Q: What is the target, and where does the binder sit?

A: The target is a MIP18 family-like domain-containing protein from TACK group archaea, possibly just one domain of it. The binder, a nanobody, is modelled against a loop and a neighbouring helical face, which mix nonpolar and charged side chains.

Q: Here is the target sequence: MGRTLVTVEAVEKELEKVVDPEIGLPITEMHLVDEINIQDNGDIFIKYHLTAPFCPPIFAEDIGMNIRTLTSKLEGVKNVTVILHGHALANEINQRVNPGYTPPPAQTASLAQPKV

And here is the starting nanobody: EVQLVESGGGVVQPGGSLRLSCAASGFTFSENYMYWYRQAAGIERELIASISGGGNTYYVDSVKGRFTISRDNSENTMYLQMNSLRAEDTGLYYCAKLKTELSDGYRLFLSDRYWGQGTLVTVSS

A model of the two together, with the target as the first chain:
Amino acid sequence: MGRTLVTVEAVEKELEKVVDPEIGLPITEMHLVDEINIQDNGDIFIKYHLTAPFCPPIFAEDIGMNIRTLTSKLEGVKNVTVILHGHALANEINQRVNPGYTPPPAQTASLAQPKV
Amino acid sequence: EVQLVESGGGVVQPGGSLRLSCAASGFTFSENYMYWYRQAAGIERELIASISGGGNTYYVDSVKGRFTISRDNSENTMYLQMNSLRAEDTGLYYCAKLKTELSDGYRLFLSDRYWGQGTLVTVSS
């Protein structure tokens, strides 16, 4: 049975520990988390944005790494994918934050589902 | 050991200026955000300004245009230049840094902070 015990509430509680280092406030308080998706097998997808699309990439990477690190420690979590959107260097940052991440093809405009 | 030591506080008349310093040690200063907070009597500590390792700054509205945060990475020192001081700026001023951990080779920034002891600023009308 692959059904995970991880809940959205547990993930949100961990995300309250993640800080936007520019302001020093939790990203949840700043409404920067756009999506939390928990699969029955324990895979988690989290989408976030930043207050500006041109924030230095190191800040965006730090936030993404903190999200992935903290949520990966929850009991029942299998894999966590953390996706920044709305940033000029989002694909590069997402590759650094998510081991094995493959960005969409350069000409792709759809984000609904990857198509093989 | 992380150490943060504030200095430069004092008594000043309204409209005056002060320059605070925060001497830092025990971590790689140039890779860390640094923060100034202040605490007036009976009020919780409030963030007033932050600065990234590379010099990107943030200010709360109440100090924009009057205060300037800066850093000298070669001296491991952060500064706060305070101009056009007002009575409501009176308080204890702290520098701060986020606590960090290494987890699986990545630096984790925590919501807890290291604090200095504070330096007192009194704006006397």

How should I read the trials?

A: Every structure and every effect on binding is computed, not measured. Each variant is compared with the current lead, the best design so far. Numbering runs sequentially along each chain, without an antibody scheme.

Q: What does Y33L do in the binder's CDR1?

A: Y33 rests against target P21, E22 and F59. Leucine is expected to hurt. The variant cannot be placed reliably, but leucine probably covers less of this patch than a flat aromatic ring does.

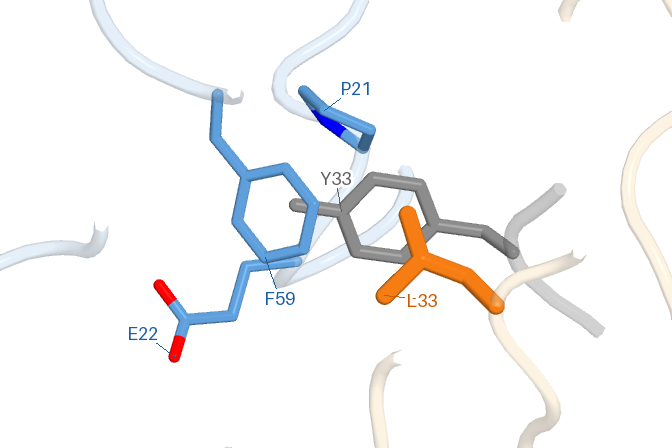
Y33L beside target P21, E22 and F59, with the old side chain gray, the new one orange and target residues blue. Here and below, any dashes link polar atoms that lie close in one sampled model; the text counts only contacts that most of the models share.

Q: And Y58N, in CDR2?

A: Binder Y58 lies against target E22 and I23. With asparagine, the modelled interaction gets weaker. Its contacts are uncertain, though a small polar amide seems a poor partner for isoleucine.

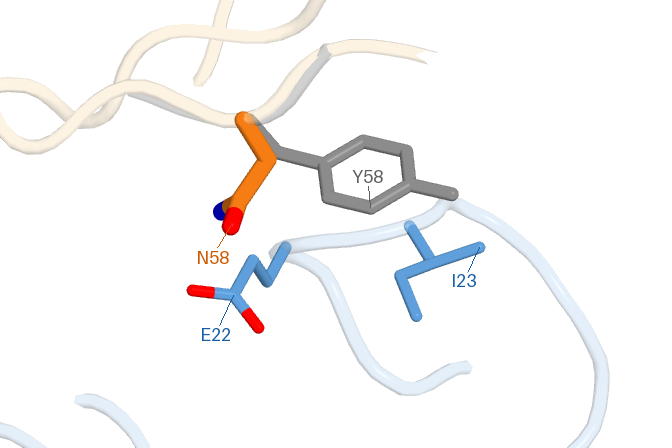
Y58N laid onto the earlier design's pose, with target E22 and I23.

Q: What about Y35L, in CDR1?

A: Binder Y35 hydrogen-bonds to the backbone of target P21. The substitution is a predicted loss. No dependable arrangement emerges, but leucine's side chain cannot make that bond, which may explain the cost.

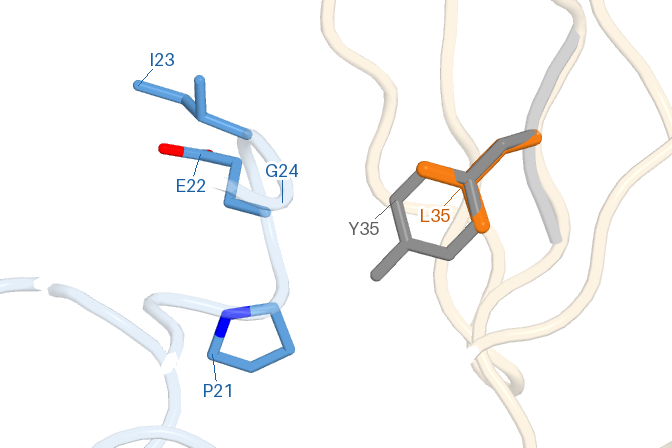
Y35L laid onto the earlier design's pose, with target P21 through G24.

Q: How does S103Y fare in CDR3?

A: Binder S103 hydrogen-bonds to target K73. Tyrosine is predicted to be beneficial, and this variant becomes the current lead. Y103 lies against target T69 and K73, while binder L98 gains contact with target P21. The added buried surface likely outweighs the lost hydrogen bond.

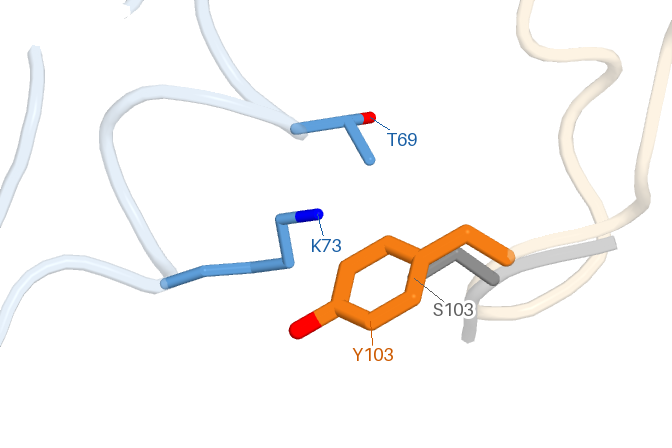
S103Y with target T69 and K73.

Q: What happens with R107Y, also in CDR3?

A: Binder R107 forms a salt bridge with target D62, and its backbone hydrogen-bonds to target N66. The variant is less likely to bind, by the model. Its placement is uncertain, but losing the positive charge opposite D62 is a plausible cause.

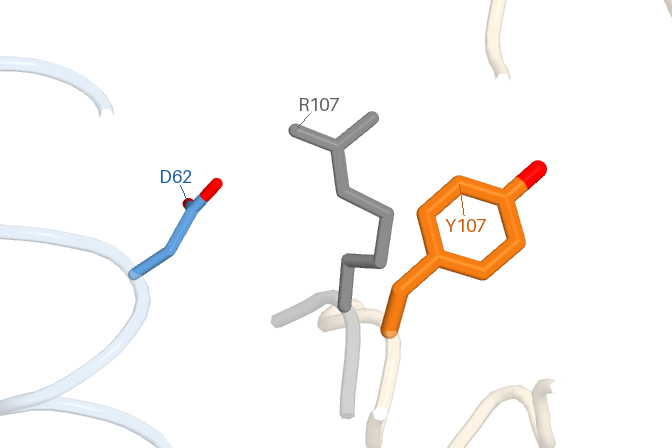
R107Y with target D62.

Q: And F109L, further along that loop?

A: Binder F109 touches target P21, D62 and N66, and its backbone hydrogen-bonds to N66. Leucine is predicted to be roughly neutral, so the current lead keeps phenylalanine. L109 retains the P21 and D62 contacts and the backbone bond, though binder R107 loses its own bond to N66. Another nonpolar side chain apparently does much the same job.

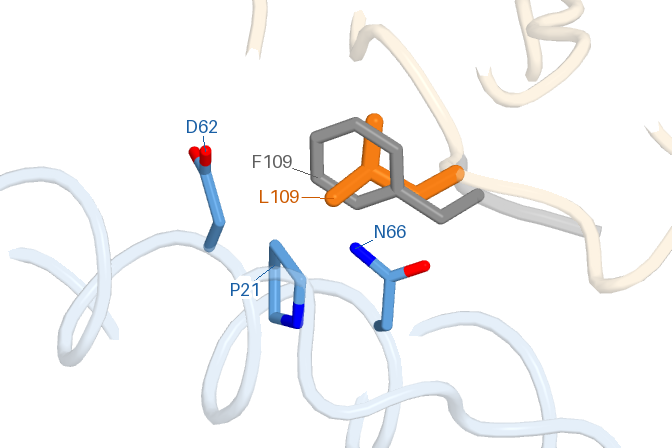
F109L with target P21, D62 and N66.

Q: Back in CDR1, what does Y33V do?

A: Binder Y33 still covers target P21, E22 and F59. Valine brings a large predicted loss, with no trustworthy geometry to inspect. Taken with the leucine trial, this suggests that smaller aliphatic side chains cannot replace the ring.

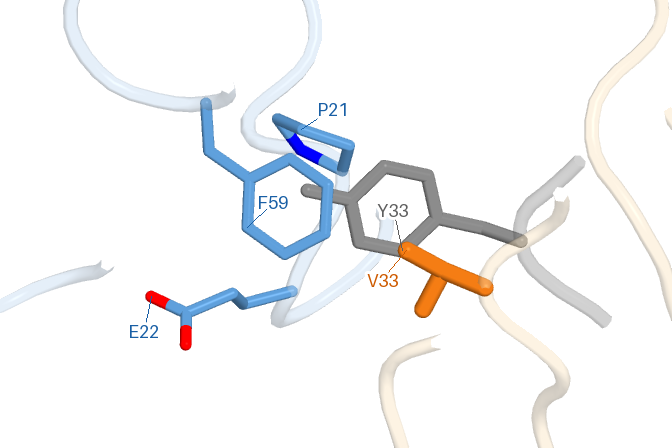
Y33V with target P21, E22 and F59.

Q: What about Y58N now that Y103 is present?

A: Binder Y58 still meets target E22 and I23. In this background, the modelled interaction gets much weaker. Placement is again unresolved, and the CDR3 substitution apparently cannot make up for removing this ring.

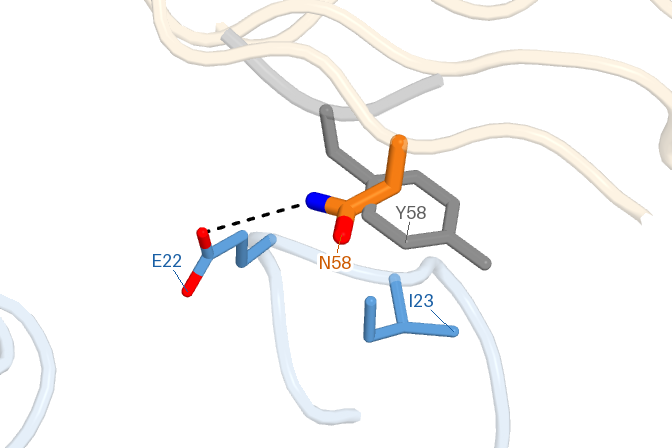
Y58N with target E22 and I23.

Q: And Y35M?

A: In the current lead, binder Y35 bonds to the backbone of target P21 and also touches P21 and G24. Methionine is predicted to be strongly deleterious. Its contacts are unclear, but a flexible chain without a hydroxyl probably reproduces neither the shape nor the bond.

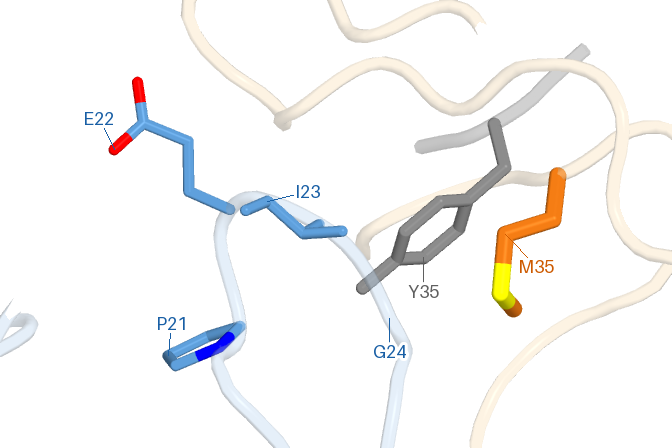
Y35M with target P21 through G24.

Q: What does L110S do in CDR3?

A: Binder L110 only grazes target V19. Serine is expected to help and joins Y103 in the current lead. It also just brushes V19, but other contacts shift. Binder Y103 gains a hydrogen bond to target K73, and binder Y106 and R107 settle against target D62. Binder L98 leaves target P21, F109 leaves D62, and R107 loses its backbone bond to N66. Serine's own contact does not explain the gain; the loop may sit differently.

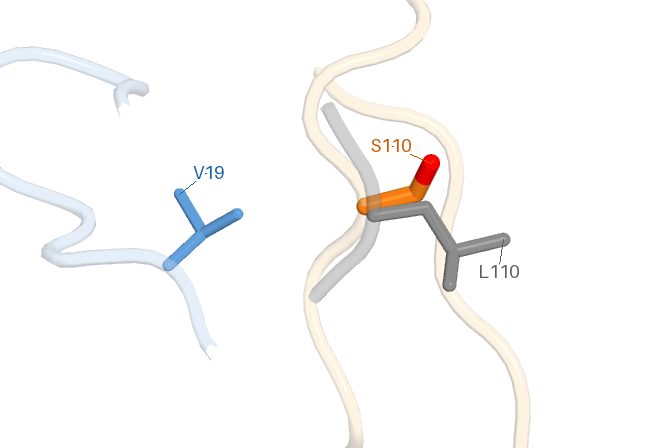
L110S with target V19, the old binder laid onto the new pose.

Q: How does F109Y fare?

A: Binder F109 now sits against target V19, P21 and F59. Tyrosine is expected to hurt. It touches the same residues, while binder Y106 and R107 lose their packing against target D62 and R107 regains its bond to N66. The hydroxyl may be unwelcome in this nonpolar patch and nudge the loop.

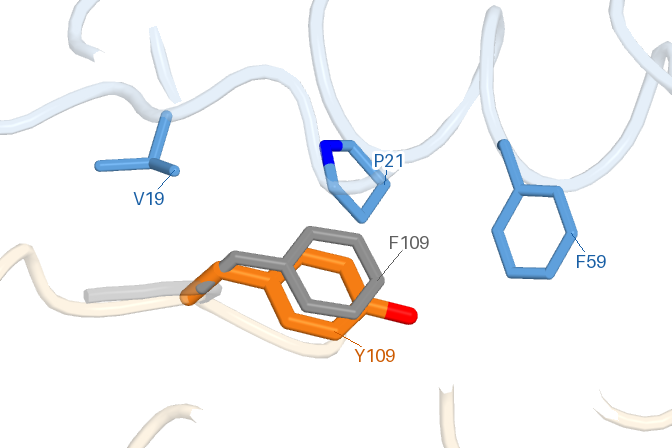
F109Y with target V19, P21 and F59.

Q: What about Y106F, in CDR3?

A: Binder Y106 contacts target D62 and M65. Removing its hydroxyl gives a predicted loss. F106 keeps only M65, although binder Y35 gains packing against target P21. The polar tip probably helps the ring engage the acidic surface beside the methionine.

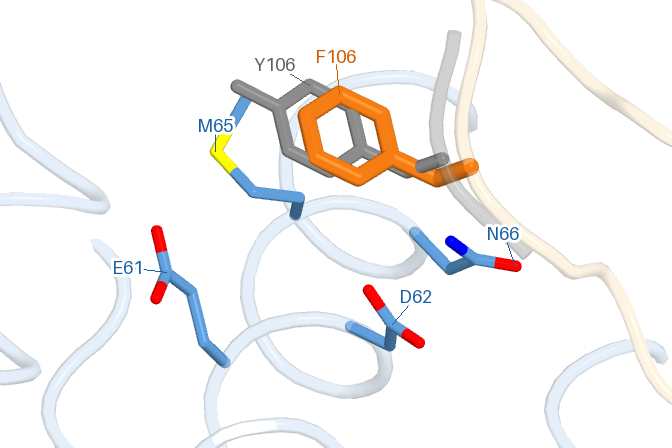
Y106F with target E61, D62, M65 and N66.

Q: And Y35D?

A: Binder Y35 still hydrogen-bonds to the backbone of target P21. With aspartate, the nanobody is far less likely to bind, by the model, and has no reliable placement. Aspartate is short and normally cannot donate a side-chain hydrogen bond. As with leucine and methionine, the missing ring and hydroxyl seem to matter.

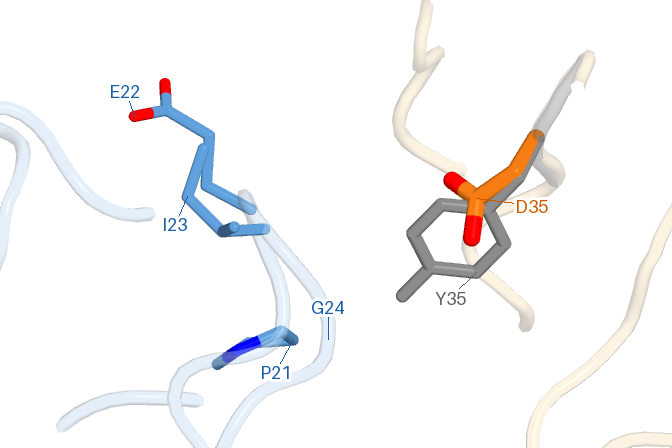
Y35D laid onto the earlier design's pose, with target P21 through G24.

Q: What happens with Y103L?

A: Binder Y103 touches target T69, L70 and K73 and hydrogen-bonds to K73. The modelled interaction gets stronger, so the current lead now carries L103 and S110. Leucine nestles against target N66, T69 and L70. Binder Y106 also reaches target E61, and binder R107 recovers its backbone bond to N66. A nonpolar fit against this helix seems to matter more than bonding to K73.

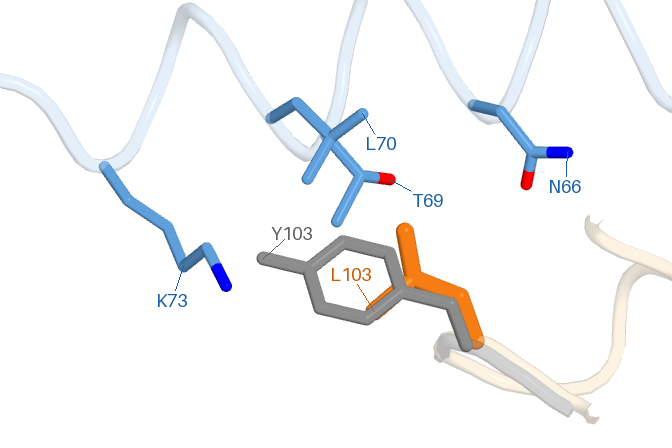
Y103L with target N66, T69, L70 and K73.

Q: What does Y106L do?

A: Binder Y106 now spans target E61, D62 and M65. Leucine is expected to hurt badly. It retains only M65, and binder R107 loses packing against D62. Binder L103 trades target N66 for K73, and binder D104 gains a salt bridge to K73, apparently too little compensation. Like phenylalanine, leucine probably lacks the reach and polarity this spot favors.

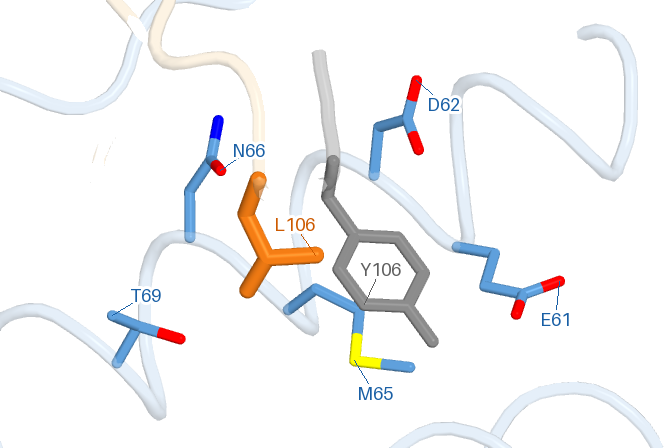
Y106L with target E61, D62, M65, N66 and T69.

Q: And L103G?

A: Binder L103 rests against target N66, T69 and L70. Glycine is a large predicted loss. The resulting geometry is uncertain, but removing the side chain likely gives up that packing and may loosen CDR3.

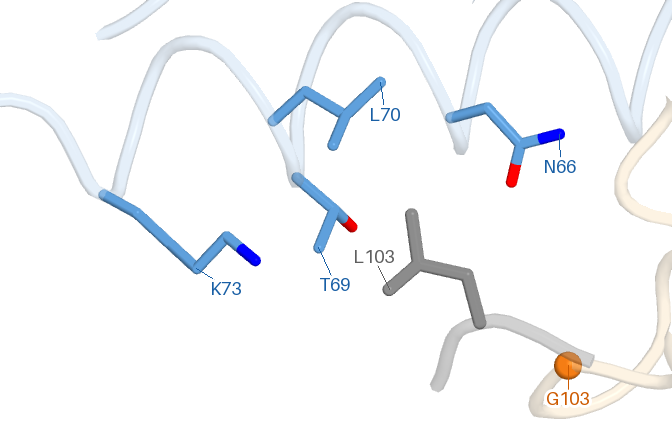
L103G laid onto the earlier design's pose, with target N66, T69, L70 and K73.

Q: Which design is best overall?

A: It is the one carrying S103L and L110S relative to the start. It is far more likely to bind than the starting nanobody, by the model, and its interface is predicted with moderate confidence.

Its sequence is: EVQLVESGGGVVQPGGSLRLSCAASGFTFSENYMYWYRQAAGIERELIASISGGGNTYYVDSVKGRFTISRDNSENTMYLQMNSLRAEDTGLYYCAKLKTELLDGYRLFSSDRYWGQGTLVTVSS

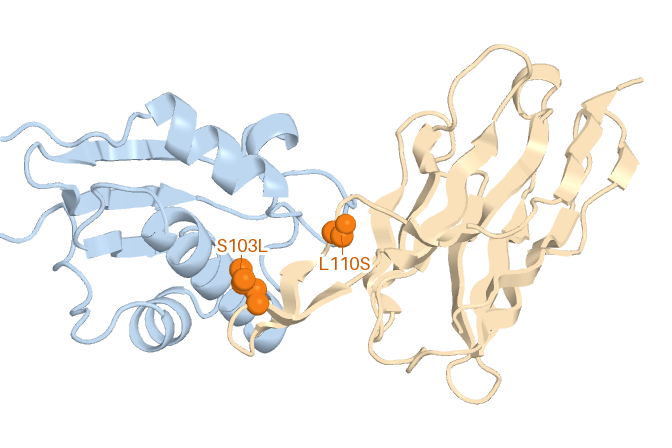
The whole final complex, with the target pale blue, the binder pale orange and the side chains changed by S103L and L110S as orange spheres.

Q: What does this target want from a binder?

A: Along the target loop from P21 to G24, the predictions favor tyrosines at binder positions 33 and 58 for broad packing, and at 35 for a hydrogen bond to the backbone. Binder L47, S50, L98 and R113 also meet this loop, but no trial tests them.

On the helical face, they favor leucine at binder 103 against target N66, T69 and L70, tyrosine at 106 across target E61, D62 and M65, and arginine at 107 opposite target D62. Binder 109 suits a nonpolar side chain, with leucine about matching phenylalanine in the background tested. At 110, on the fringe of the interface, serine is preferred to leucine.

The predictions argue against replacing those tyrosines with smaller side chains, removing the charge at 107, adding a hydroxyl at 109, or leaving 103 without a side chain.